# Replacements in a minibinder against a DUF1905 protein

The target was a DUF1905 domain-containing protein from Bacteroidota, possibly represented here by a single domain. Its site combined a helical face, where hydrophobic side chains lay among acidic ones, with a region of loops and strands.

Target sequence: MEQLVKDEKLELKYQPGKGAWTYHIQIPNTKHIVGKWGSMKVSGTIDDYKIESHNLAKIGDQDKLISINSTIRKAINKSGGDTVTVTLYLQTSNEQITEKEVLETFKDSGVLTAFKKMPEEERNEIIGKIIPLKSEDKQVKMILKYIDQLSKNNN

Starting minibinder, 87 residues: QSSSAKFFRLRVQIEHVVRGSGNEELLEIALHAAENNPDLQSFLRQFLRNGSSVPVRSRADYKERYELNDEQVDALMFVLEQIRKSQ

Modelled complex:
């Protein structure tokens, strides 16, 4: 993981009318980071609040932003204009989806029973095509493809 | 189960319902608005389980409750309608 800031004192900014971005922190020296929306995820802390996976937002040519929702603001007892201590690391690769998580998506969509009726070799092939994917977008698309196929087998 | 894994499951469920609607931009806006909003995620999970038993709220109420701008609340309402149609 790449360190973006460590124990950096930053302003929790308030800019009304920006929806989910009304409260945000601008992360210094990040304007040149390249990535698609949803692929620039960070982990770390804001004061004592732990961030496990949070998106950076690209706004034009500016340094990147991180949104600070009401849950975070309440947890750190701070709001716009306050100073927060920030440590953030850019995730250098997506977290790998586990087989358990794939099976849970099949359960959520009502196809887990159909999946379990398949021969073990076919089940392993499906899992083996999903887990190595490096992009959340590709993981979702592949899962949906198999959900469609498994839904037809339920019939 | 981590908050990231819970949102991934939610994303799969929503995309399953909404794909093919021709409005992938609205879907993306709604997902981005929900990703860092646990209250909105919880509501969407409830709505997915049984949208017909969830009280109807105004656009203004959703906008205020989930701290959304006009674009985001319109995207949310689009997703809610697609979920209701699927049920």
């Amino acid at each position: 993981m790449e360190q973006l800031v460590k124990d950096e004192k930053l302003e929790l900014k308030y800019q009304p009318g920006k929806g989910a971005w009304t409260y945000h922190i601008q992360i210094p020296n990040t304007k040149h980071i390249v990535g698609k929306w949803g692929s620039m995820k960070v982990s770390g802390t804001i004061d004592d609040y732990k961030i496990e996976s949070h998106n950076l937002a690209k706004i034009g040519d500016q340094d990147k932003l991180i949104s600070i929702n009401s849950t975070i603001r309440k947890a750190i007892n701070k709001s716009g204009g306050d100073t927060v201590t920030v440590t953030l690391y850019l995730q250098t690769s997506n977290e790998q989806i586990t087989e358990k998580e794939v099976l849970e998506t099949f359960k959520d969509s009502g196809v887990l029973t159909a999946f379990k009726k398949m021969p073990e070799e076919e089940r392993n092939e499906i899992i083996g095509k999903i887990i190595p994917l490096k992009s959340e977008d590709k993981q979702v698309k592949m899962i949906l493809k198999y959900i469609d196929q498994l839904s037809k087998n339920n019939n | 189960q981590s908050s990231s894994a819970k949102f991934f499951r939610l994303r799969v469920q929503i995309e399953h319902v909404v794909r093919g609607s021709g409005n992938e931009e609205l879907l993306e806006i709604a997902l981005h608005a929900a990703e860092n909003n646990p209250d909105l995620q919880s509501f969407l999970r409830q709505f997915l389980r049984n949208g017909s038993s969830v009280p109807v709220r105004s656009r203004a109420d959703y906008k205020e409750r989930y701290e959304l701008n006009d674009e985001q609340v319109d995207a949310l309402m689009f997703v809610l309608e697609q979920i209701r149609k699927s049920q």

The binder laid helix 1 against the helical face, while helix 2 and its loops met the target's loop region. All structures and outcomes here were computed predictions, untested by experiment.

## Variant 1: Ser4→His + Arg11→Phe

With Ser4→His + Arg11→Phe built in, the binder was predicted to be a far looser partner than the starting design. In helix 1, Ser4 had only grazed the target, but Arg11 had formed salt bridges with target Glu136 and Asp137 and rested on Val140. The variant could not be placed reliably. Phenylalanine cannot pair with carboxylates, which made it the likelier culprit, though this pair did not separate the two replacements.

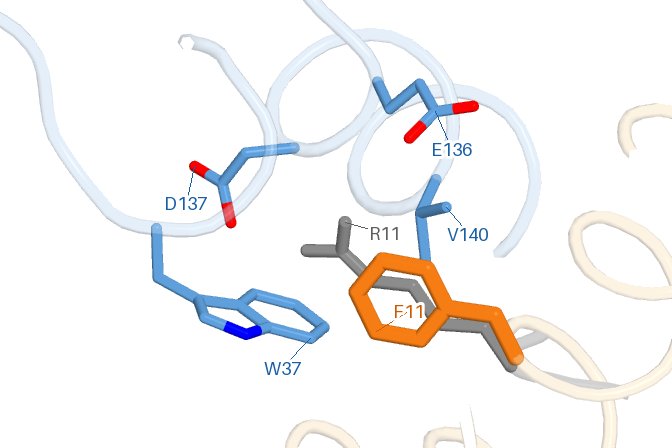
Arg11→Phe, with the old side chain gray, the new one orange, and target Trp37, Glu136, Asp137 and Val140 blue. Each close-up shows one of several predicted models, with close polar atoms joined by dashes; some don't hold up in repeat predictions, and the text doesn't count them.

## Variant 2: Phe8→His + Gln13→Arg

The binder bearing Phe8→His + Gln13→Arg was modelled to engage the target far less tightly than the starting design. From helix 1, Phe8 had nestled among target Ile97, Thr105, Glu136, Gln139, Val140 and Ile143. The smaller, more polar histidine retained only Ile97 and Glu136. Binder Arg13 lay against target Asp108 as the glutamine had, so lost hydrophobic packing at position 8 seemed the better explanation.

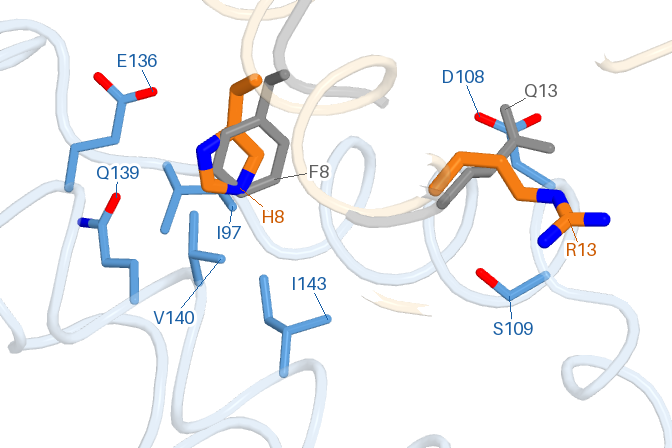
Phe8→His + Gln13→Arg, with target residues including Ile97, Asp108, Glu136, Val140 and Ile143.

## Variant 3: Gln1→His + Asn36→Tyr

For Gln1→His + Asn36→Tyr, the predicted binding verdict was unfavorable. Binder position 1 made no lasting contact either way. Loop residue Asn36 had hydrogen-bonded to target His54 and Ser67, with a backbone bond to Asn69. Tyrosine stayed against His54 but exchanged those bonds for one to the target's Asn55 backbone. Binder Glu67 also lost its links to target Ala20 and Arg73, suggesting that the bulky ring disturbed the wider fit.

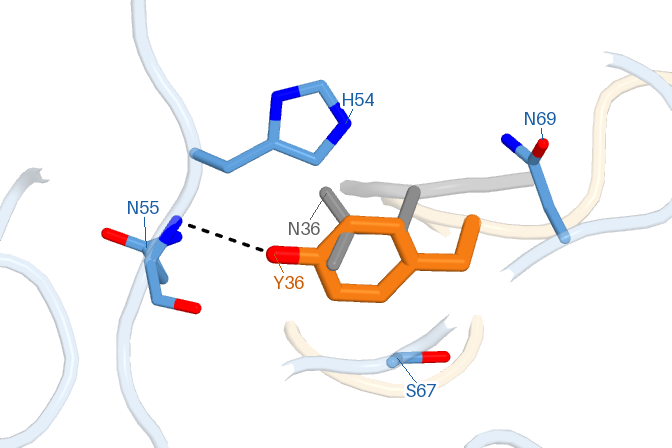
Asn36→Tyr beside target His54, Asn55, Ser67 and Asn69.

## Variant 4: Val12→Asp + Asn37→Tyr

Were Val12→Asp + Asn37→Tyr adopted, the target was expected to be held far more weakly. Val12, in binder helix 1, had sat against target Thr105 and Val140, whereas binder loop residue Asn37 only brushed target Asn69. No dependable bound arrangement emerged. The cost of burying a carboxylate against a hydrophobic patch ringed by acids was a plausible cause, although the tyrosine could have contributed.

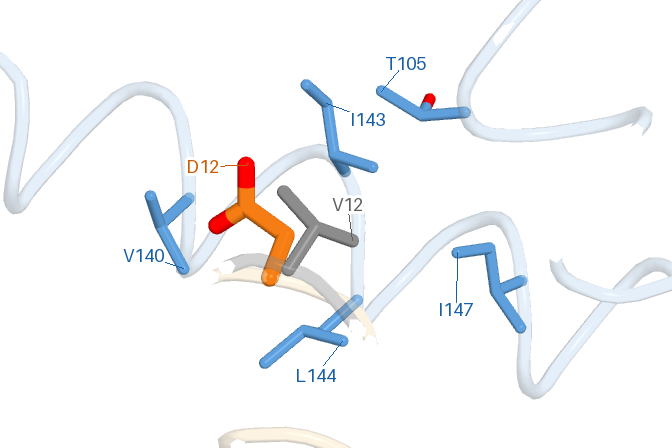
Val12→Asp, laid onto the earlier design's pose, with target Thr105, Val140, Ile143, Leu144 and Ile147.

## Variant 5: Gln13→Glu + Glu28→Tyr

The call for Gln13→Glu + Glu28→Tyr was that predicted binding stayed about flat. Binder Glu13 still leaned on target Asp108, now bringing like charges together, and position 28 in helix 2 had no stable contact before or after. Any repulsion was apparently small or offset by other shifts, such as binder Phe7 settling onto target Trp37. Neither replacement was kept.

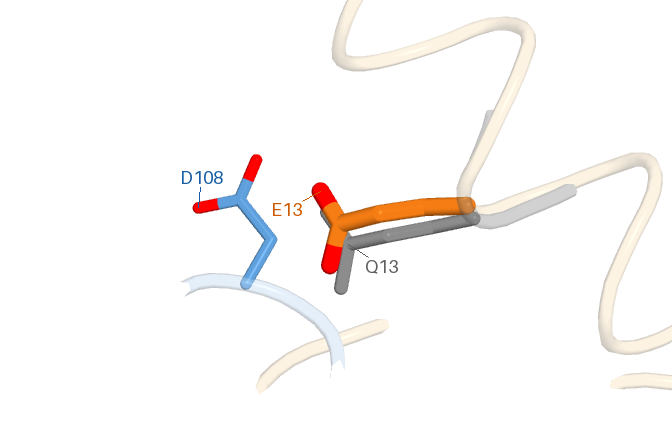
Gln13→Glu next to target Asp108.

## Variant 6: Ser3→Gln

With Ser3→Gln engineered in, the binder was predicted to be an essentially unchanged partner. Near the start of helix 1, both side chains merely skimmed target Glu52, so the longer amide seemed to find little to do. The starting design remained the best so far.

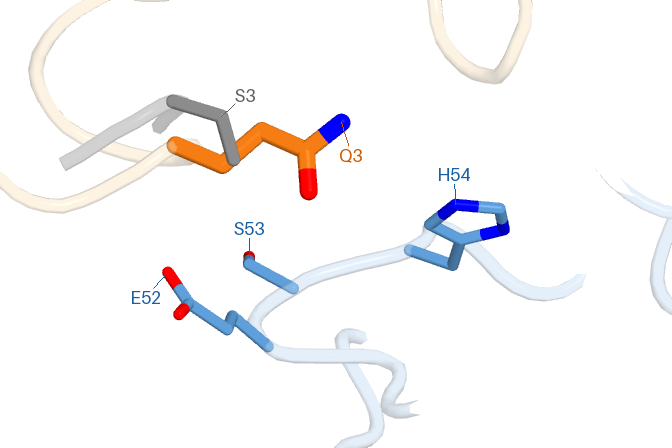
Ser3→Gln near target Glu52, Ser53 and His54.

## Variant 7: Ser4→Gly + Glu67→Phe

The binder carrying Ser4→Gly + Glu67→Phe was computed to engage the target less tightly than the best design so far. Loop position 67 kept its backbone-to-backbone hydrogen bond with target Ala20, but lost the salt bridge to Arg73. Glycine may also have loosened helix 1, where binder Ala5 and Arg19 stopped packing against target Glu101 and Leu144, respectively. Either replacement could have been responsible.

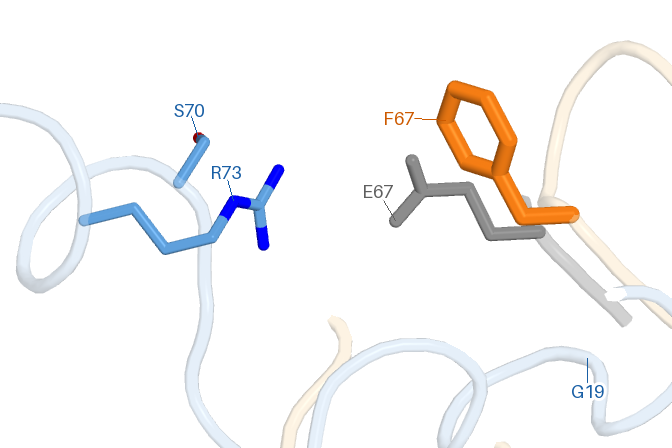
Glu67→Phe with target Gly19, Ser70 and Arg73.

## Variant 8: Glu71→Lys

For Glu71→Lys, the computed verdict on binding was neutral. Neither side chain at this helix 5 position made sustained contact with the target, which probably explained why reversing the charge mattered so little. It was not carried forward.

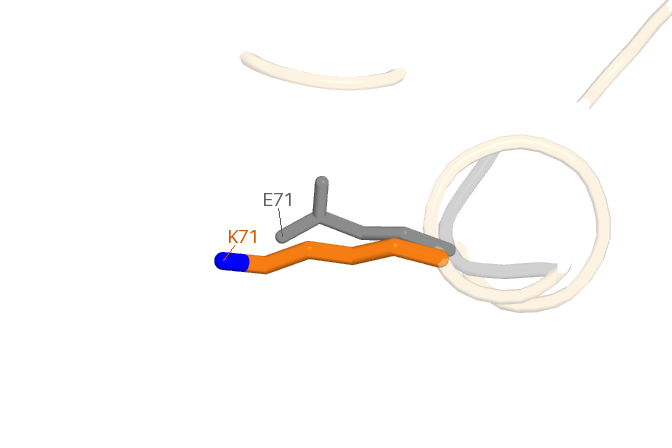
Glu71→Lys, with no target residue near enough to draw.

## Variant 9: Arg11→Asn

With Arg11→Asn adopted, the predicted hold on the target was far weaker. The short, neutral asparagine lost the salt bridges to target Glu136 and Asp137 and scarcely reached Val140. This replacement isolated binder Arg11 and, consistent with the phenylalanine variant, suggested that the position needed a long, positively charged side chain.

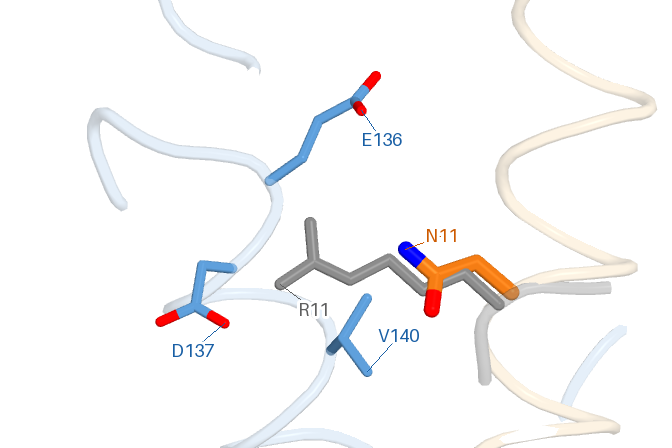
Arg11→Asn facing target Glu136, Asp137 and Val140.

## Variant 10: Ala33→Val

The call for Ala33→Val was that predicted binding went up. In helix 2, Ala33 had made no persistent contact, but valine reached target Ala20, and binder Gln72 came to rest on neighbouring target Gly19. The added packing apparently outweighed the loss of hydrogen bonds from binder His32 to target Trp37 and from binder Asn36 to target Ser67. This became the best design so far, and Val33 was carried forward.

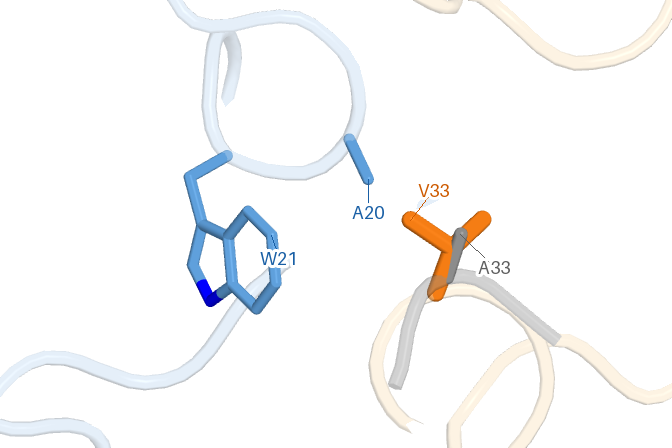
Ala33→Val beside target Ala20 and Trp21.

## Variant 11: His16→Arg

With His16→Arg added to the Val33 design, the target was predicted to find the binder about as tight a partner as before. In helix 1, His16 had rested on target Leu144. Arginine also reached target Ser109 and Ile147, and hydrogen-bonded to Ser151 and the Ser109 backbone. The extra contacts brought no clear gain, perhaps because ordering and desolvating a long side chain has a price, and histidine stayed.

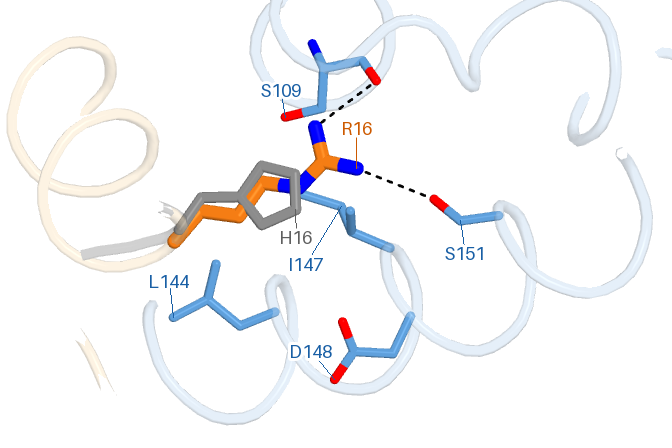
His16→Arg with target Ser109, Leu144, Ile147, Asp148 and Ser151.

## Variant 12: Ser3→Lys + His32→Tyr

The binder bearing Ser3→Lys + His32→Tyr was modelled to engage the target less tightly than the Val33 design. Lys3 only grazed target Tyr49. In helix 2, Tyr32 kept the histidine's packing against target Trp37, added Trp21 and Ala57, and hydrogen-bonded to Trp21, while binder Glu35 lost a hydrogen bond to target Trp37. These contacts did not readily explain the decline.

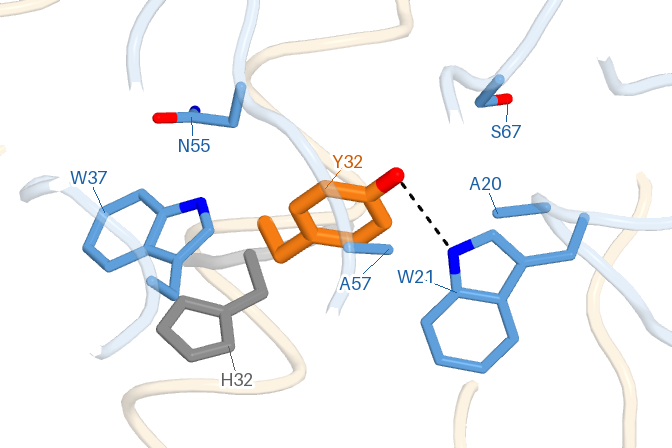
His32→Tyr among target residues including Trp21, Trp37 and Ala57.

## Variant 13: Ser3→Gln

For Ser3→Gln, now alongside Val33, the predicted binding verdict was neutral. This time the glutamine did settle against target Glu52, but such a peripheral polar contact seemed worth little, and serine was retained.

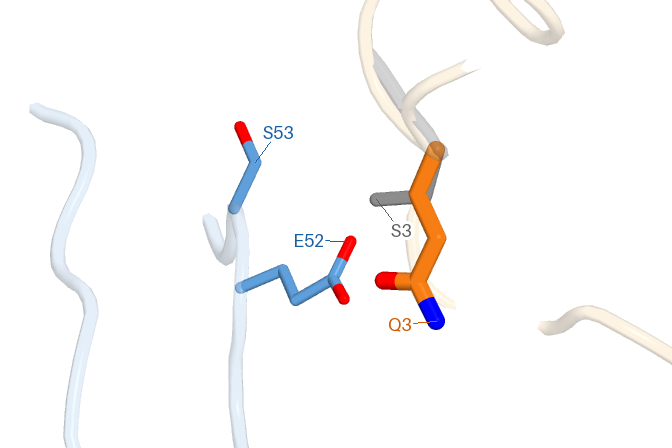
Ser3→Gln with target Glu52 and Ser53.

## Variant 14: His32→Glu + Asp39→Glu

Were His32→Glu + Asp39→Glu adopted, the target was expected to be held about equally tightly. Binder Glu32 lay against target Trp37 as histidine had, suggesting that a ring was unnecessary there. In helix 3, lengthening Asp39 cost its hydrogen bond to target Thr71. New packing of binder Arg11 and Leu31 against target Trp37 may have compensated. The pair was not kept.

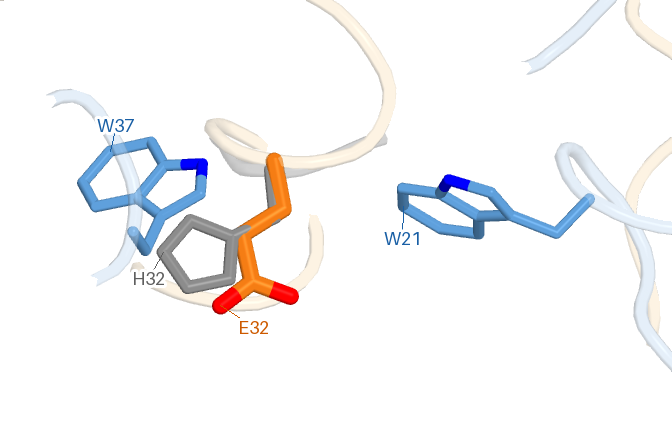
His32→Glu beside target Trp21 and Trp37.

## Variant 15: His16→Arg + Glu35→Ala

The call for His16→Arg + Glu35→Ala was that predicted binding rose above that of the Val33 design, and both were kept. Binder Arg16 hydrogen-bonded to target Ser109 and Ser151 and lay across Leu144 and Ile147. In helix 2, Glu35 had formed a salt bridge with target Lys41 and hydrogen bonds with Trp37 and Asn55. Alanine traded these for simple packing against Trp37, and binder Asn36 regained its bond to target Ser67.

Since His16→Arg alone had been neutral, the gain pointed to Glu35→Ala, by itself or together with the arginine. The glutamate's polar contacts may not have repaid the cost of shedding its water.

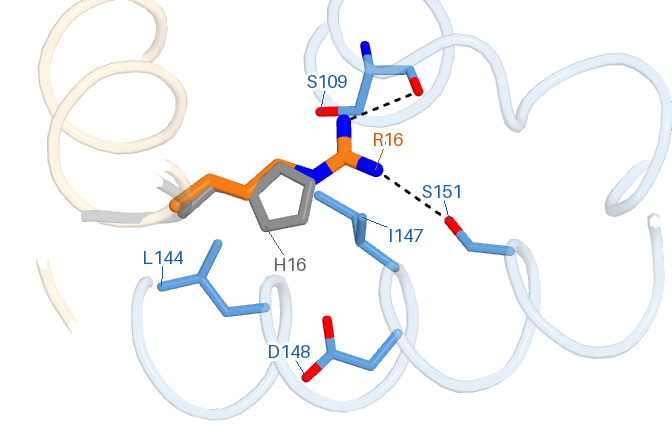
His16→Arg amid target Ser109, Leu144, Ile147, Asp148 and Ser151.

## The final design: His16→Arg + Ala33→Val + Glu35→Ala

Variant 15 was the best overall, with a confidently modelled interface and far better predicted binding than the start.

Final sequence: QSSSAKFFRLRVQIERVVRGSGNEELLEIALHVAANNPDLQSFLRQFLRNGSSVPVRSRADYKERYELNDEQVDALMFVLEQIRKSQ

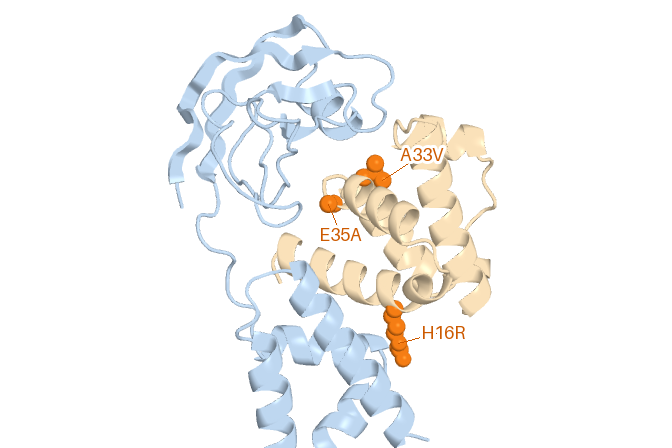
The final complex, with the target pale blue, the binder pale orange, and the side chains changed from the start as orange spheres.

## What this target wanted from a binder

On binder helix 1, the predictions favored a large hydrophobic ring at position 8 and a compact nonpolar side chain at 12, both against the patch around target Val140, with arginine at 11 to meet target Glu136 and Asp137. In the binder's loops, they favored keeping a small hydrogen-bonding amide at 36 and an acid at 67, opposite target Arg73. Of these positions, only 11 was tested alone.

On helix 2, they favored modest nonpolar side chains: valine at 33 against target Ala20, and alanine at 35 against target Trp37, the latter accompanied by binder Arg16. Changes at binder positions 3, 13, 28, 32, 39 and 71 brought no predicted gain. The results argued against removing the charge at 11 and, less directly, against polar residues at 8 or 12 and aromatic rings at 36 or 67.